# Two Helices on a Leucine-Rich Face: Learning What a YdjC Family Protein Favors

The surface at stake is a greasy one. On a YdjC family protein from Candidatus Accumulibacter, of which the sequence below may be a single domain, helices rich in leucine lie side by side, with threonines, a serine, a lysine and a tyrosine among them. The starting binder, an 84-residue minibinder, covers them with two helices of its own, followed by a long charged loop. The binding effects below are plausible, but structures and outcomes alike are computed, not measured.

Target sequence: MAPGISSGIIELARCDRLSAVSCLSRGRFFRQYAPALAGFPVDRGLHLNLTERLQEDEFSRPLSRLLLSCLTRQIDSSLITREVERQLDAFEGVFGKAPDFVDGHQHVHQFPVIRDCLIEVLRRRYPECLPWLRSTLPAALPTISTPYRLKASLIGYLGGSALKELGGQNGFRMNARLLGVYGFKGGAGEYCGLLDRWLAGACAGDLLMCHPAASVDGGVDFAGQRVAEYAVLSGAHFSQLLAQHAVEVQRLRHGHVELPQSGSS

Starting binder: HDEDEDEEAEKDRKRLNKLLKKLAREKGDFLRKLKKGDDNEEVKKVIGPMLKVIKALMAFINDDDDDDDDDDDKKKLEKKKKDQ

Co-folded model of the target and the binder:
């Protein structure tokens, strides 16, 4: 996306701190930075975007209006299908192969109509090896503050169970639970405390979502907190937390329980 | 141990539940009116209230209060636009 975000992701991938990277394939900096990922043992995924206008010629709609259109079935599914195809074409144009996984910016891949269109397109394009899908179903850990648990529960409520059911019925692998939902504030100190609590509650197959950036970019939302995440994830304390909770960062494997930033103590 | 903070969390939980119940009712009303073949004006009367509930839910997720209800599409190019 932005140069600071892309550089941070590449540095964390180089240091084996990430198992998966989702990419905005129509983003301004995708062509420039994405090839560096090909040399690392990370899953490279499409970050489906339907809410941010990255190019003049693409479908996008504000999040609230998109959700309304999906809930009321007042959206042309052919527009969604075409946009999914367009973003997959852009992804393959740079990487030369199918995505390892797909998720959605602002979790839109779980919405009615969108989840159906996405799954249909992926099965048609990649019948030999399906990308995995990011489940939004939360790990509701009691050590996480009530506002963050409510936020995570609402995100999952907006389509998580339906996405998991539809994906499972159609042969897709998915992470078990989603970790990493918080207020996106509080600096490195709060983030480090949250990581400690997430890792303590993590189980095999859980996915911990993060949004690091190596430097502050102009015009990037939450830029300071992204740098705080990067500082913690790139530092020795993160290694210590992983060891303390017996967690390994691993890619999601075919037909097996995976540990992509998860474990149990 | 601050009783005011516990009260705030309980108020948030109650408000969220109320919004979700309202959304469920309004979605049900929309689908019933559409199935009955009610005219477009009756169906459209439910859309505005549904959008307001959805915006309140999204504000809760994002900790962001956007008072510009009508013209989010008109502003998106300015928010994320980069010069070529």
């Amino acid at each position: 996306m932005a140069p600071g975000i892309s550089s941070g992701i590449i540095e964390l991938a180089r240091c084996d701190r990430l198992s998966a990277v989702s990419c905005l394939s129509r983003g301004r900096f995708f062509r420039q930075y994405a090839p560096a990922l090909a040399g690392f043992p990370v899953d490279r995924g499409l970050h489906l975007n339907l809410t941010e206008r990255l190019q003049e010629d693409e479908f996008s709609r504000p999040l609230s209006r998109l959700l309304l259109s999906c809930l009321t079935r007042q959206i042309d599914s052919s527009l969604i299908t075409r946009e999914v195809e367009r973003q997959l074409d852009a992804f393959e144009g740079v990487f030369g192969k199918a995505p390892d996984f797909v998720d959605g910016h602002q979790h839109v891949h779980q919405f009615p109509v969108i989840r159906d269109c996405l799954i249909e397109v992926l099965r048609r394009r990649y019948p030999e090896c399906l990308p995995w899908l990011r489940s939004t179903l939360p790990a509701a850990l009691p050590t996480i503050s009530t506002p963050y648990r409510l936020k995570a529960s609402l995100i999952g409520y907006l389509g998580g169970s339906a996405l998991k059911e539809l994906g499972g019925q159609n042969g897709f692998r998915m992470n078990a639970r989603l970790l990493g939902v918080y207020g996106f504030k509080g600096g490195a100190g709060e983030y480090c405390g949250l990581l400690d609590r997430w890792l303590a509650g993590a189980c095999a197959g859980d996915l911990l979502m993060c949004h690091p950036a190596a430097s502050v970019d102009g015009g990037v939302d939450f830029a300071g907190q992204r740098v705080a995440e990067y500082a913690v994830l790139s530092g020795a304390h993160f290694s210590q937390l992983l060891a303390q909770h017996a967690v390994e960062v691993q890619r999601l494997r075919h037909g097996h329980v995976e540990l992509p930033q998860s474990g149990s103590s | 141990h601050d009783e005011d903070e516990d009260e705030e969390a309980e108020k948030d939980r109650k408000r969220l539940n109320k919004l979700l119940k309202k959304l469920a009712r309004e979605k049900g009303d929309f689908l019933r009116k559409l199935k009955k073949g009610d005219d477009n004006e009756e169906v459209k009367k439910v859309i505005g209230p549904m959008l307001k509930v959805i915006k309140a839910l999204m504000a809760f997720i994002n900790d962001d209060d956007d008072d510009d209800d009508d013209d989010d599409d008109k502003k998106k190019l300015e928010k994320k636009k980069k010069d070529q």

Helix 1 of the binder runs along target T146, L150 and Y157, then reaches L71, T72 and Q74. Helix 2 covers L63 to T72 and ends near K151, L154 and I155. Each mutant below changes the parent, meaning the best design so far.

## I to F at position 47, M to L at 50, M to I at 58, D to W at 69

Can helix 2 take new hydrophobic shapes? In the parent, I47 lightly meets target L68, M50 sits against L68 and T72, and M58 covers L63. Loop residue D69 touches nothing steadily.

Prediction: the affinity falls sharply, and the parent stays. The model finds no trustworthy placement for this mutant, so its new contacts can't be read. Phenylalanine is bulkier than isoleucine and may crowd position 47.

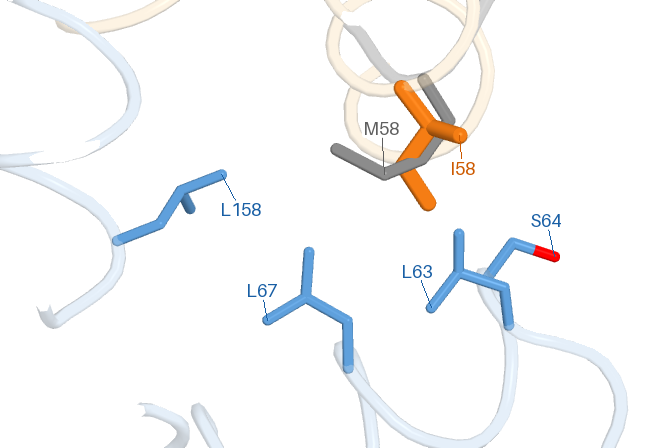
M to I at position 58, with the old side chain gray, the new one orange and target residues L63, S64, L67 and L158 blue. Only one of the repeated predictions is pictured each time, with dashes for its possible hydrogen bonds; the discussion ignores those that don't recur across predictions.

## A to P at position 9, L to Y at 20, D to N at 73, L to I at 77

Does helix 1 accept a proline and a tyrosine? A9 lies against target T146 and L20 against Y157, while loop residues D73 and L77 have no steady contact.

Prediction: the mutant is far less likely to bind, by the model, and the parent is kept. No reliable pose emerges. Proline fits poorly within most helices, which may be part of the trouble.

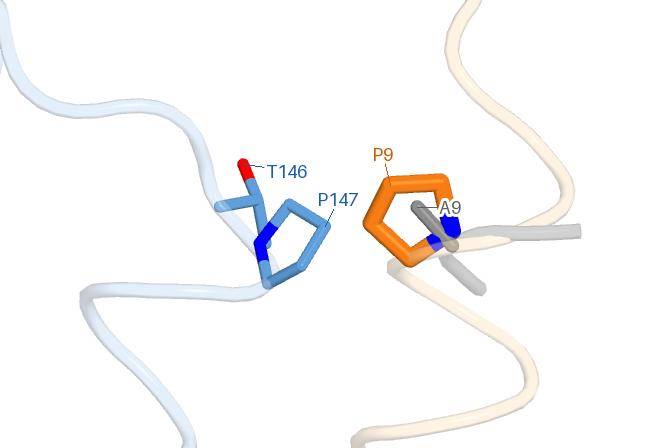
A to P at position 9, near target residues T146 and P147.

## F to L at position 30, L to Y at 34, L to F at 51, I to V at 54

What if aromatic and aliphatic side chains trade places? On helix 1, F30 covers target T72 and Q74, and L34 grazes Q74. On helix 2, L51 rests on S64, R65 and L68, and I54 on S64, L67 and L68.

Prediction: far inferior by the score, so the parent is unchanged. The model can't settle the complex. Leucine at 30 lacks the flat ring of phenylalanine, a possible loss beside T72 and Q74.

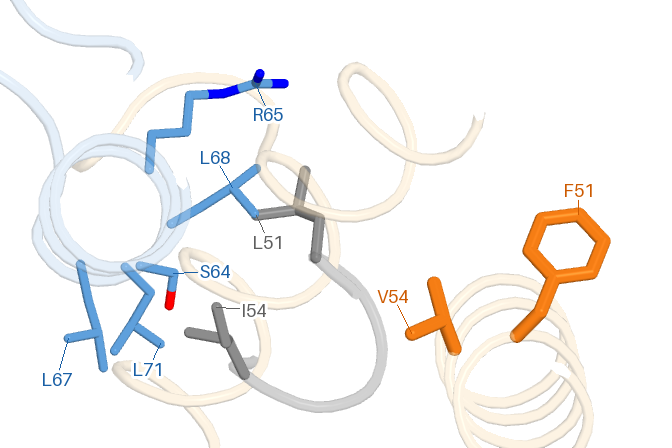
L to F at position 51 and I to V at 54, laid onto the parent's pose, with target S64, R65, L67, L68 and L71.

## L to K at position 20, L to F at 31, K to V at 80, Q to N at 84

Can a lysine replace the leucine beside target Y157? Also on helix 1, L31 touches nothing steadily. In the loop, K80 contacts E52 and Q84 is free.

Prediction: the affinity increases, and this mutant becomes the new parent with all its replacements. K20 still lies on Y157, F31 gains contact with target T72 and R73, and V80 gives up E52. N84 stays free, and the pose shifts. The added aromatic contact may help, though the replacements came together.

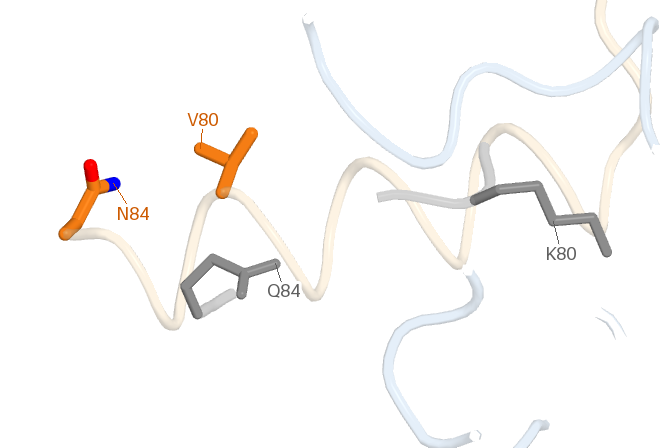
K to V at position 80 and Q to N at 84, with the old binder laid onto the new pose and no target residue close enough to draw.

## R to E at position 13, F to Y at 31, D to E at 71, K to E at 82

Does reversing charge at 13 matter, and can F31 carry a hydroxyl? R13 sits on target L150 and F31 on T72 and R73. Loop residues D71 and K82 are free of steady contact.

Prediction: the modelled interaction is about as strong as before, so the parent remains. E13 keeps L150. Y31 bonds through its side chain to the backbone of target L71 and keeps T72, but loses R73; that exchange may roughly balance. Both loop residues stay free, and the pose differs.

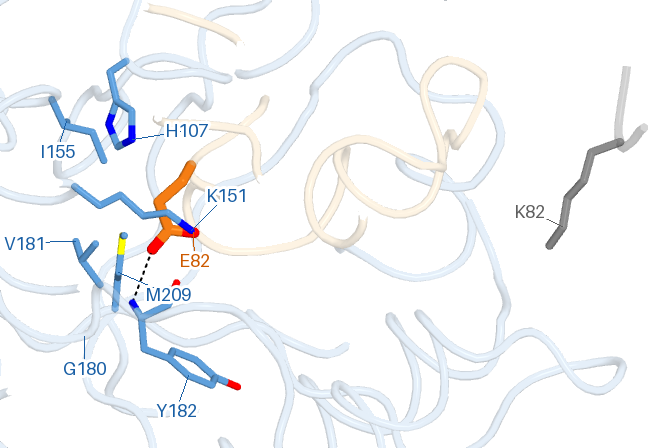
K to E at position 82, with the old binder laid onto the new pose, near target H107, K151, I155, G180, V181, Y182 and M209.

## F to N at position 30, K to M at 55, D to M at 64, D to Y at 71

Can a small polar residue stand in for F30 on target T72 and Q74? Nearby on helix 2, K55 only brushes S64. D64 and D71, in the loop, have no steady contact.

Prediction: the modelled interaction gets much weaker, and the parent holds its place. No pose can be trusted here. Asparagine is small and polar, so it may not replace the phenylalanine's hydrophobic cover.

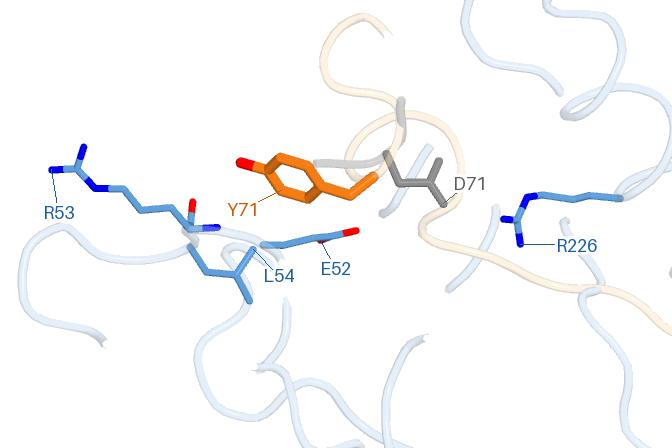
D to Y at position 71, laid onto the parent's pose, near target E52, R53, L54 and R226.

## A to Q at position 9, K to M at 20, L to I at 57, M to N at 58

Would extra hydrogen bonds pay off? A9 lies on target T146, K20 on Y157, L57 on L154, and M58 on L63 and L158.

Prediction: the affinity drops by a large margin, and the parent stands. Yet Q9 bonds to T146 and adds P147, M20 adds L154, and I57 adds L158. N58 bonds to S64 and keeps L63 but loses L158. As the pose shifts, I54 gains L71, and F60 gains L150 and K151. These contacts don't explain so large a drop.

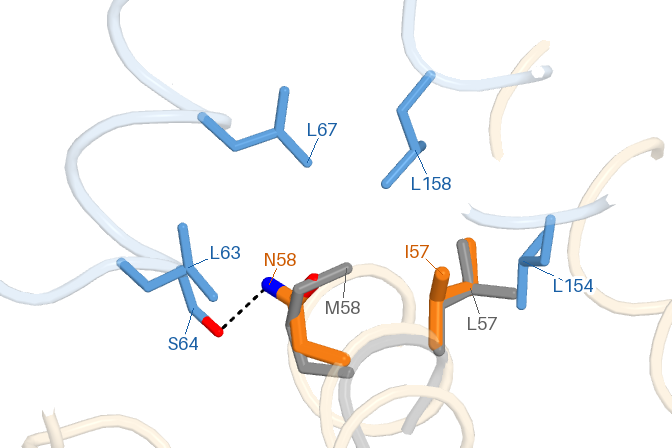
L to I at position 57 and M to N at 58, with target L63, S64, L67, L154 and L158.

## I to L at position 47, I to L at 61, D to E at 71, E to L at 78

Does leucine suit helix 2 better than isoleucine? I47 meets target L68; I61 covers L154 and I155, and its backbone bonds to K151. In the loop, D71 is free and E78 forms a salt bridge with target R28.

Prediction: superior by the score, so all these replacements enter the new parent. L47 adds T72, and L61 adds side-chain contact with K151 while keeping the rest. E71 remains free, and L78 loses the salt bridge. The wider hydrophobic contact may outweigh that loss, though no replacement was tested alone.

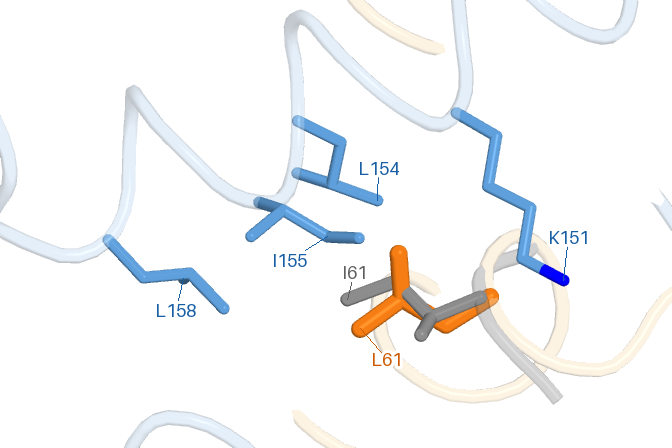
I to L at position 61, with target K151, L154, I155 and L158.

## L to F at position 16, L to K at 23, K to E at 76, D to H at 83

Can helix 1 take a larger ring at 16 and a charge at 23? L16 sits on target L150 and L23 on L71. In the loop, K76 slightly touches Q106 and D221, and D83 is free.

Prediction: much less likely to bind, by the model; the parent continues. The complex has no dependable arrangement. A charged lysine may be a poor partner for the hydrophobic L71.

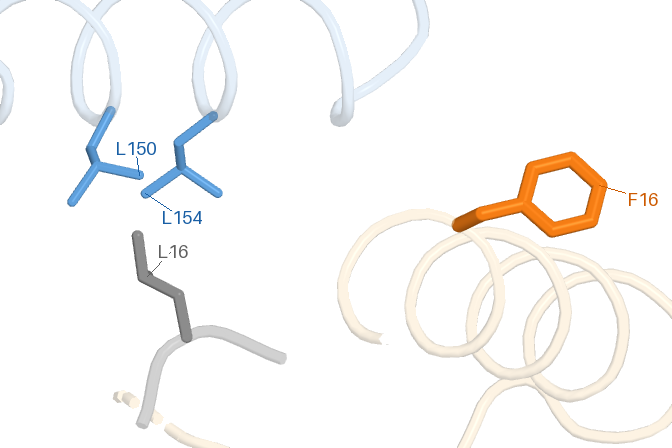
L to F at position 16, laid onto the parent's pose, with target L150 and L154.

## F to N at position 30, L to I at 57, K to D at 79, K to L at 82

Does asparagine at 30 fare differently in this parent? F30 still covers target T72 and Q74, and L57 still meets L154. K79 and K82 touch nothing steadily.

Prediction: the affinity falls steeply again, leaving the parent as it was. The mutant's position can't be modelled with confidence. Losing the aromatic ring at 30 is a plausible cause, but not an isolated one.

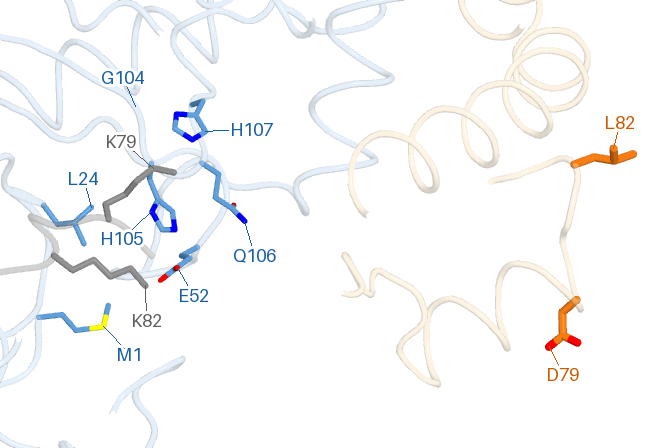
K to D at position 79 and K to L at 82, laid onto the parent's pose, near target M1, L24, E52, G104, H105, Q106 and H107.

## D to L at position 64, D to I at 73, L to A at 77, D to E at 83

What happens when only the loop changes? D64 just reaches target K185, L77 just reaches H107, and D73 and D83 have no steady contact.

Prediction: far inferior by the score, and the parent is retained. No firm pose appears. Such slight contacts in the parent don't explain so large a loss.

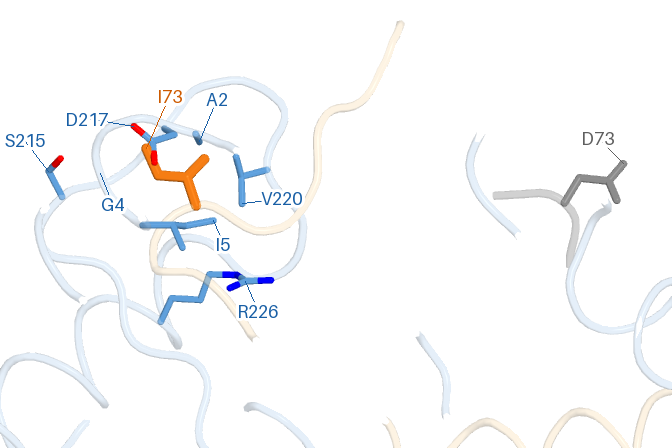
D to I at position 73, laid onto the parent's pose, near target A2, G4, I5, S215, D217, V220 and R226.

## K to E at position 20, L to Y at 51, V to A at 80, K to R at 81

Can tyrosine fill the place of L51, which lies on target S64, R65 and L68? K20 rests on Y157, while V80 and K81 are free in the loop.

Prediction: the modelled interaction weakens greatly, and the parent is unaltered. Its placement is too uncertain to read. Tyrosine is larger and more polar than leucine, which may disturb the contact at 51.

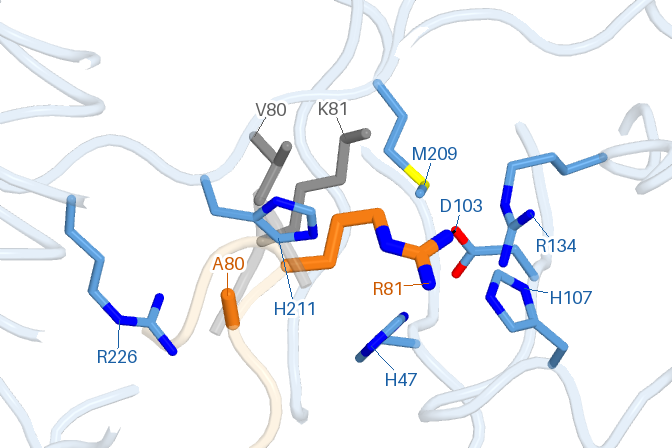
V to A at position 80 and K to R at 81, near target H47, D103, H107, R134, M209, H211 and R226.

## A to S at position 9, F to Y at 60, D to H at 63, L to M at 77

Are small polar additions tolerated? A9 lies on target T146 and F60 on L154. In the loop, D63 skims G183 and K185, and L77 skims H107.

Prediction: the affinity is essentially unchanged, so the parent stays. S9 keeps T146, and Y60 keeps L154 while adding L150 and K151. H63 now skims Q106 instead, and M77 has no steady contact. The pose shifts. Tyrosine keeps the aromatic ring, which may be why position 60 tolerates it.

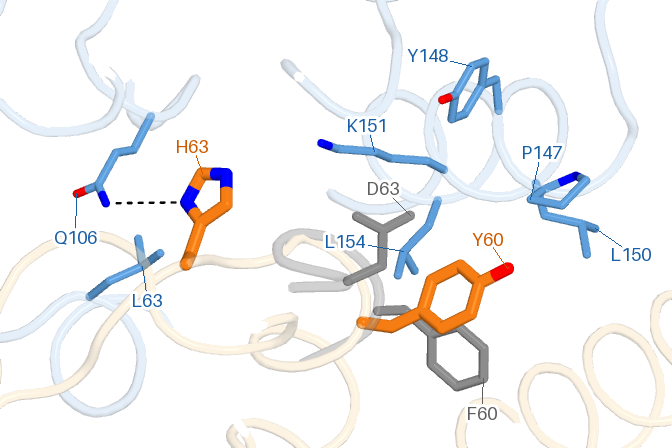
F to Y at position 60 and D to H at 63, with target L63, Q106, P147, Y148, L150, K151 and L154.

## L to Q at position 61, L to E at 78, K to M at 81, D to E at 83

Must position 61 be hydrophobic? L61 covers target K151, L154 and I155, and its backbone bonds to K151. L78, K81 and D83 are free in the loop.

Prediction: the affinity decreases plainly, and the parent is kept. Q61 holds only I155 and loses the backbone bond, while the loop residues remain free. The pose also differs. Glutamine's polarity may suit this hydrophobic patch poorly.

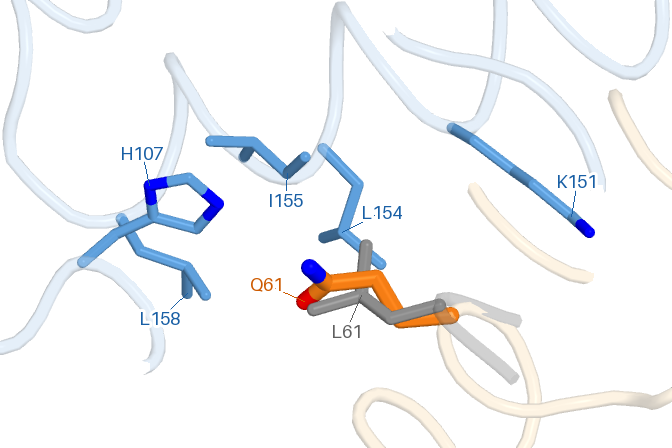
L to Q at position 61, with target H107, K151, L154, I155 and L158.

## L to I at position 51, L to Y at 57, D to M at 64, L to V at 77

Can the central leucines of helix 2 change shape? L51 lies on target S64, R65 and L68, and L57 on L154. D64 and L77 make only faint contact with K185 and H107.

Prediction: binding is far less likely, by the model, and the parent is final. No credible pose is found. Tyrosine's greater size and polarity may not suit the site beside L154.

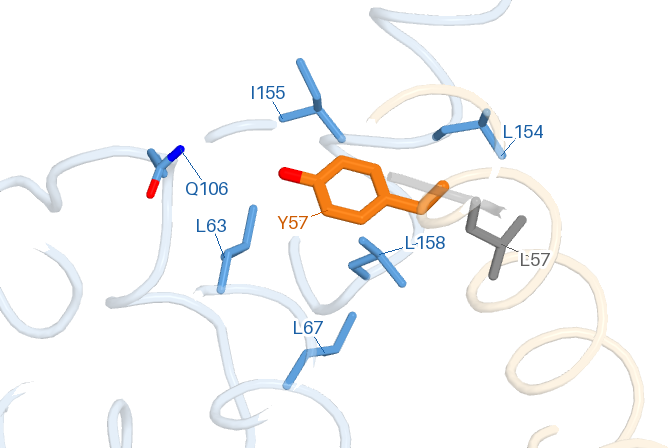
L to Y at position 57, near target L63, L67, Q106, L154, I155 and L158.

## The best design

The best design is the parent that gained L47, L61, E71 and L78 on top of K20, F31, V80 and N84. It is predicted to bind far better than the start.

Final binder: HDEDEDEEAEKDRKRLNKLKKKLAREKGDFFRKLKKGDDNEEVKKVLGPMLKVIKALMAFLNDDDDDDDDEDDKKKLLKVKKDN

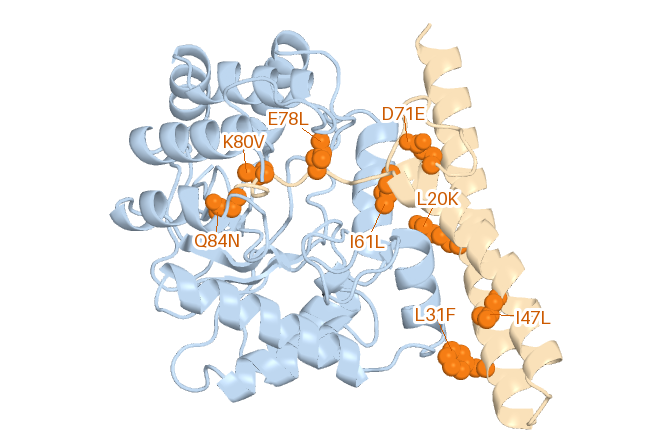
The whole final complex, with the target pale blue, the binder pale orange and the side chains that differ from the start shown as orange spheres.

## What this target wants from a binder

The predictions favor two helices with a mostly hydrophobic face. On helix 1, they favor leucine at 16 and 23, against target L150 and L71, and an aromatic at 30 and 31, near T72. Position 31 accepts phenylalanine or tyrosine; at 30, leucine and asparagine appear only in mutants that fall sharply. Lysine works at 20 beside Y157, and position 9 suits small alanine or serine. Position 13 tolerates either charge.

On helix 2, they favor leucine at 47, 51, 57 and 61, isoleucine at 54, and methionine at 50 and 58, covering target L63 to T72 and K151 to L158. Position 60 accepts phenylalanine or tyrosine.

What to avoid is less certain, because replacements always came together. The predictions caution against proline at 9, lysine at 23, glutamine at 61, and any tested change at 51 or 57. The loop makes little steady contact, yet changing it alone can still coincide with a large predicted loss, so it is not free to vary.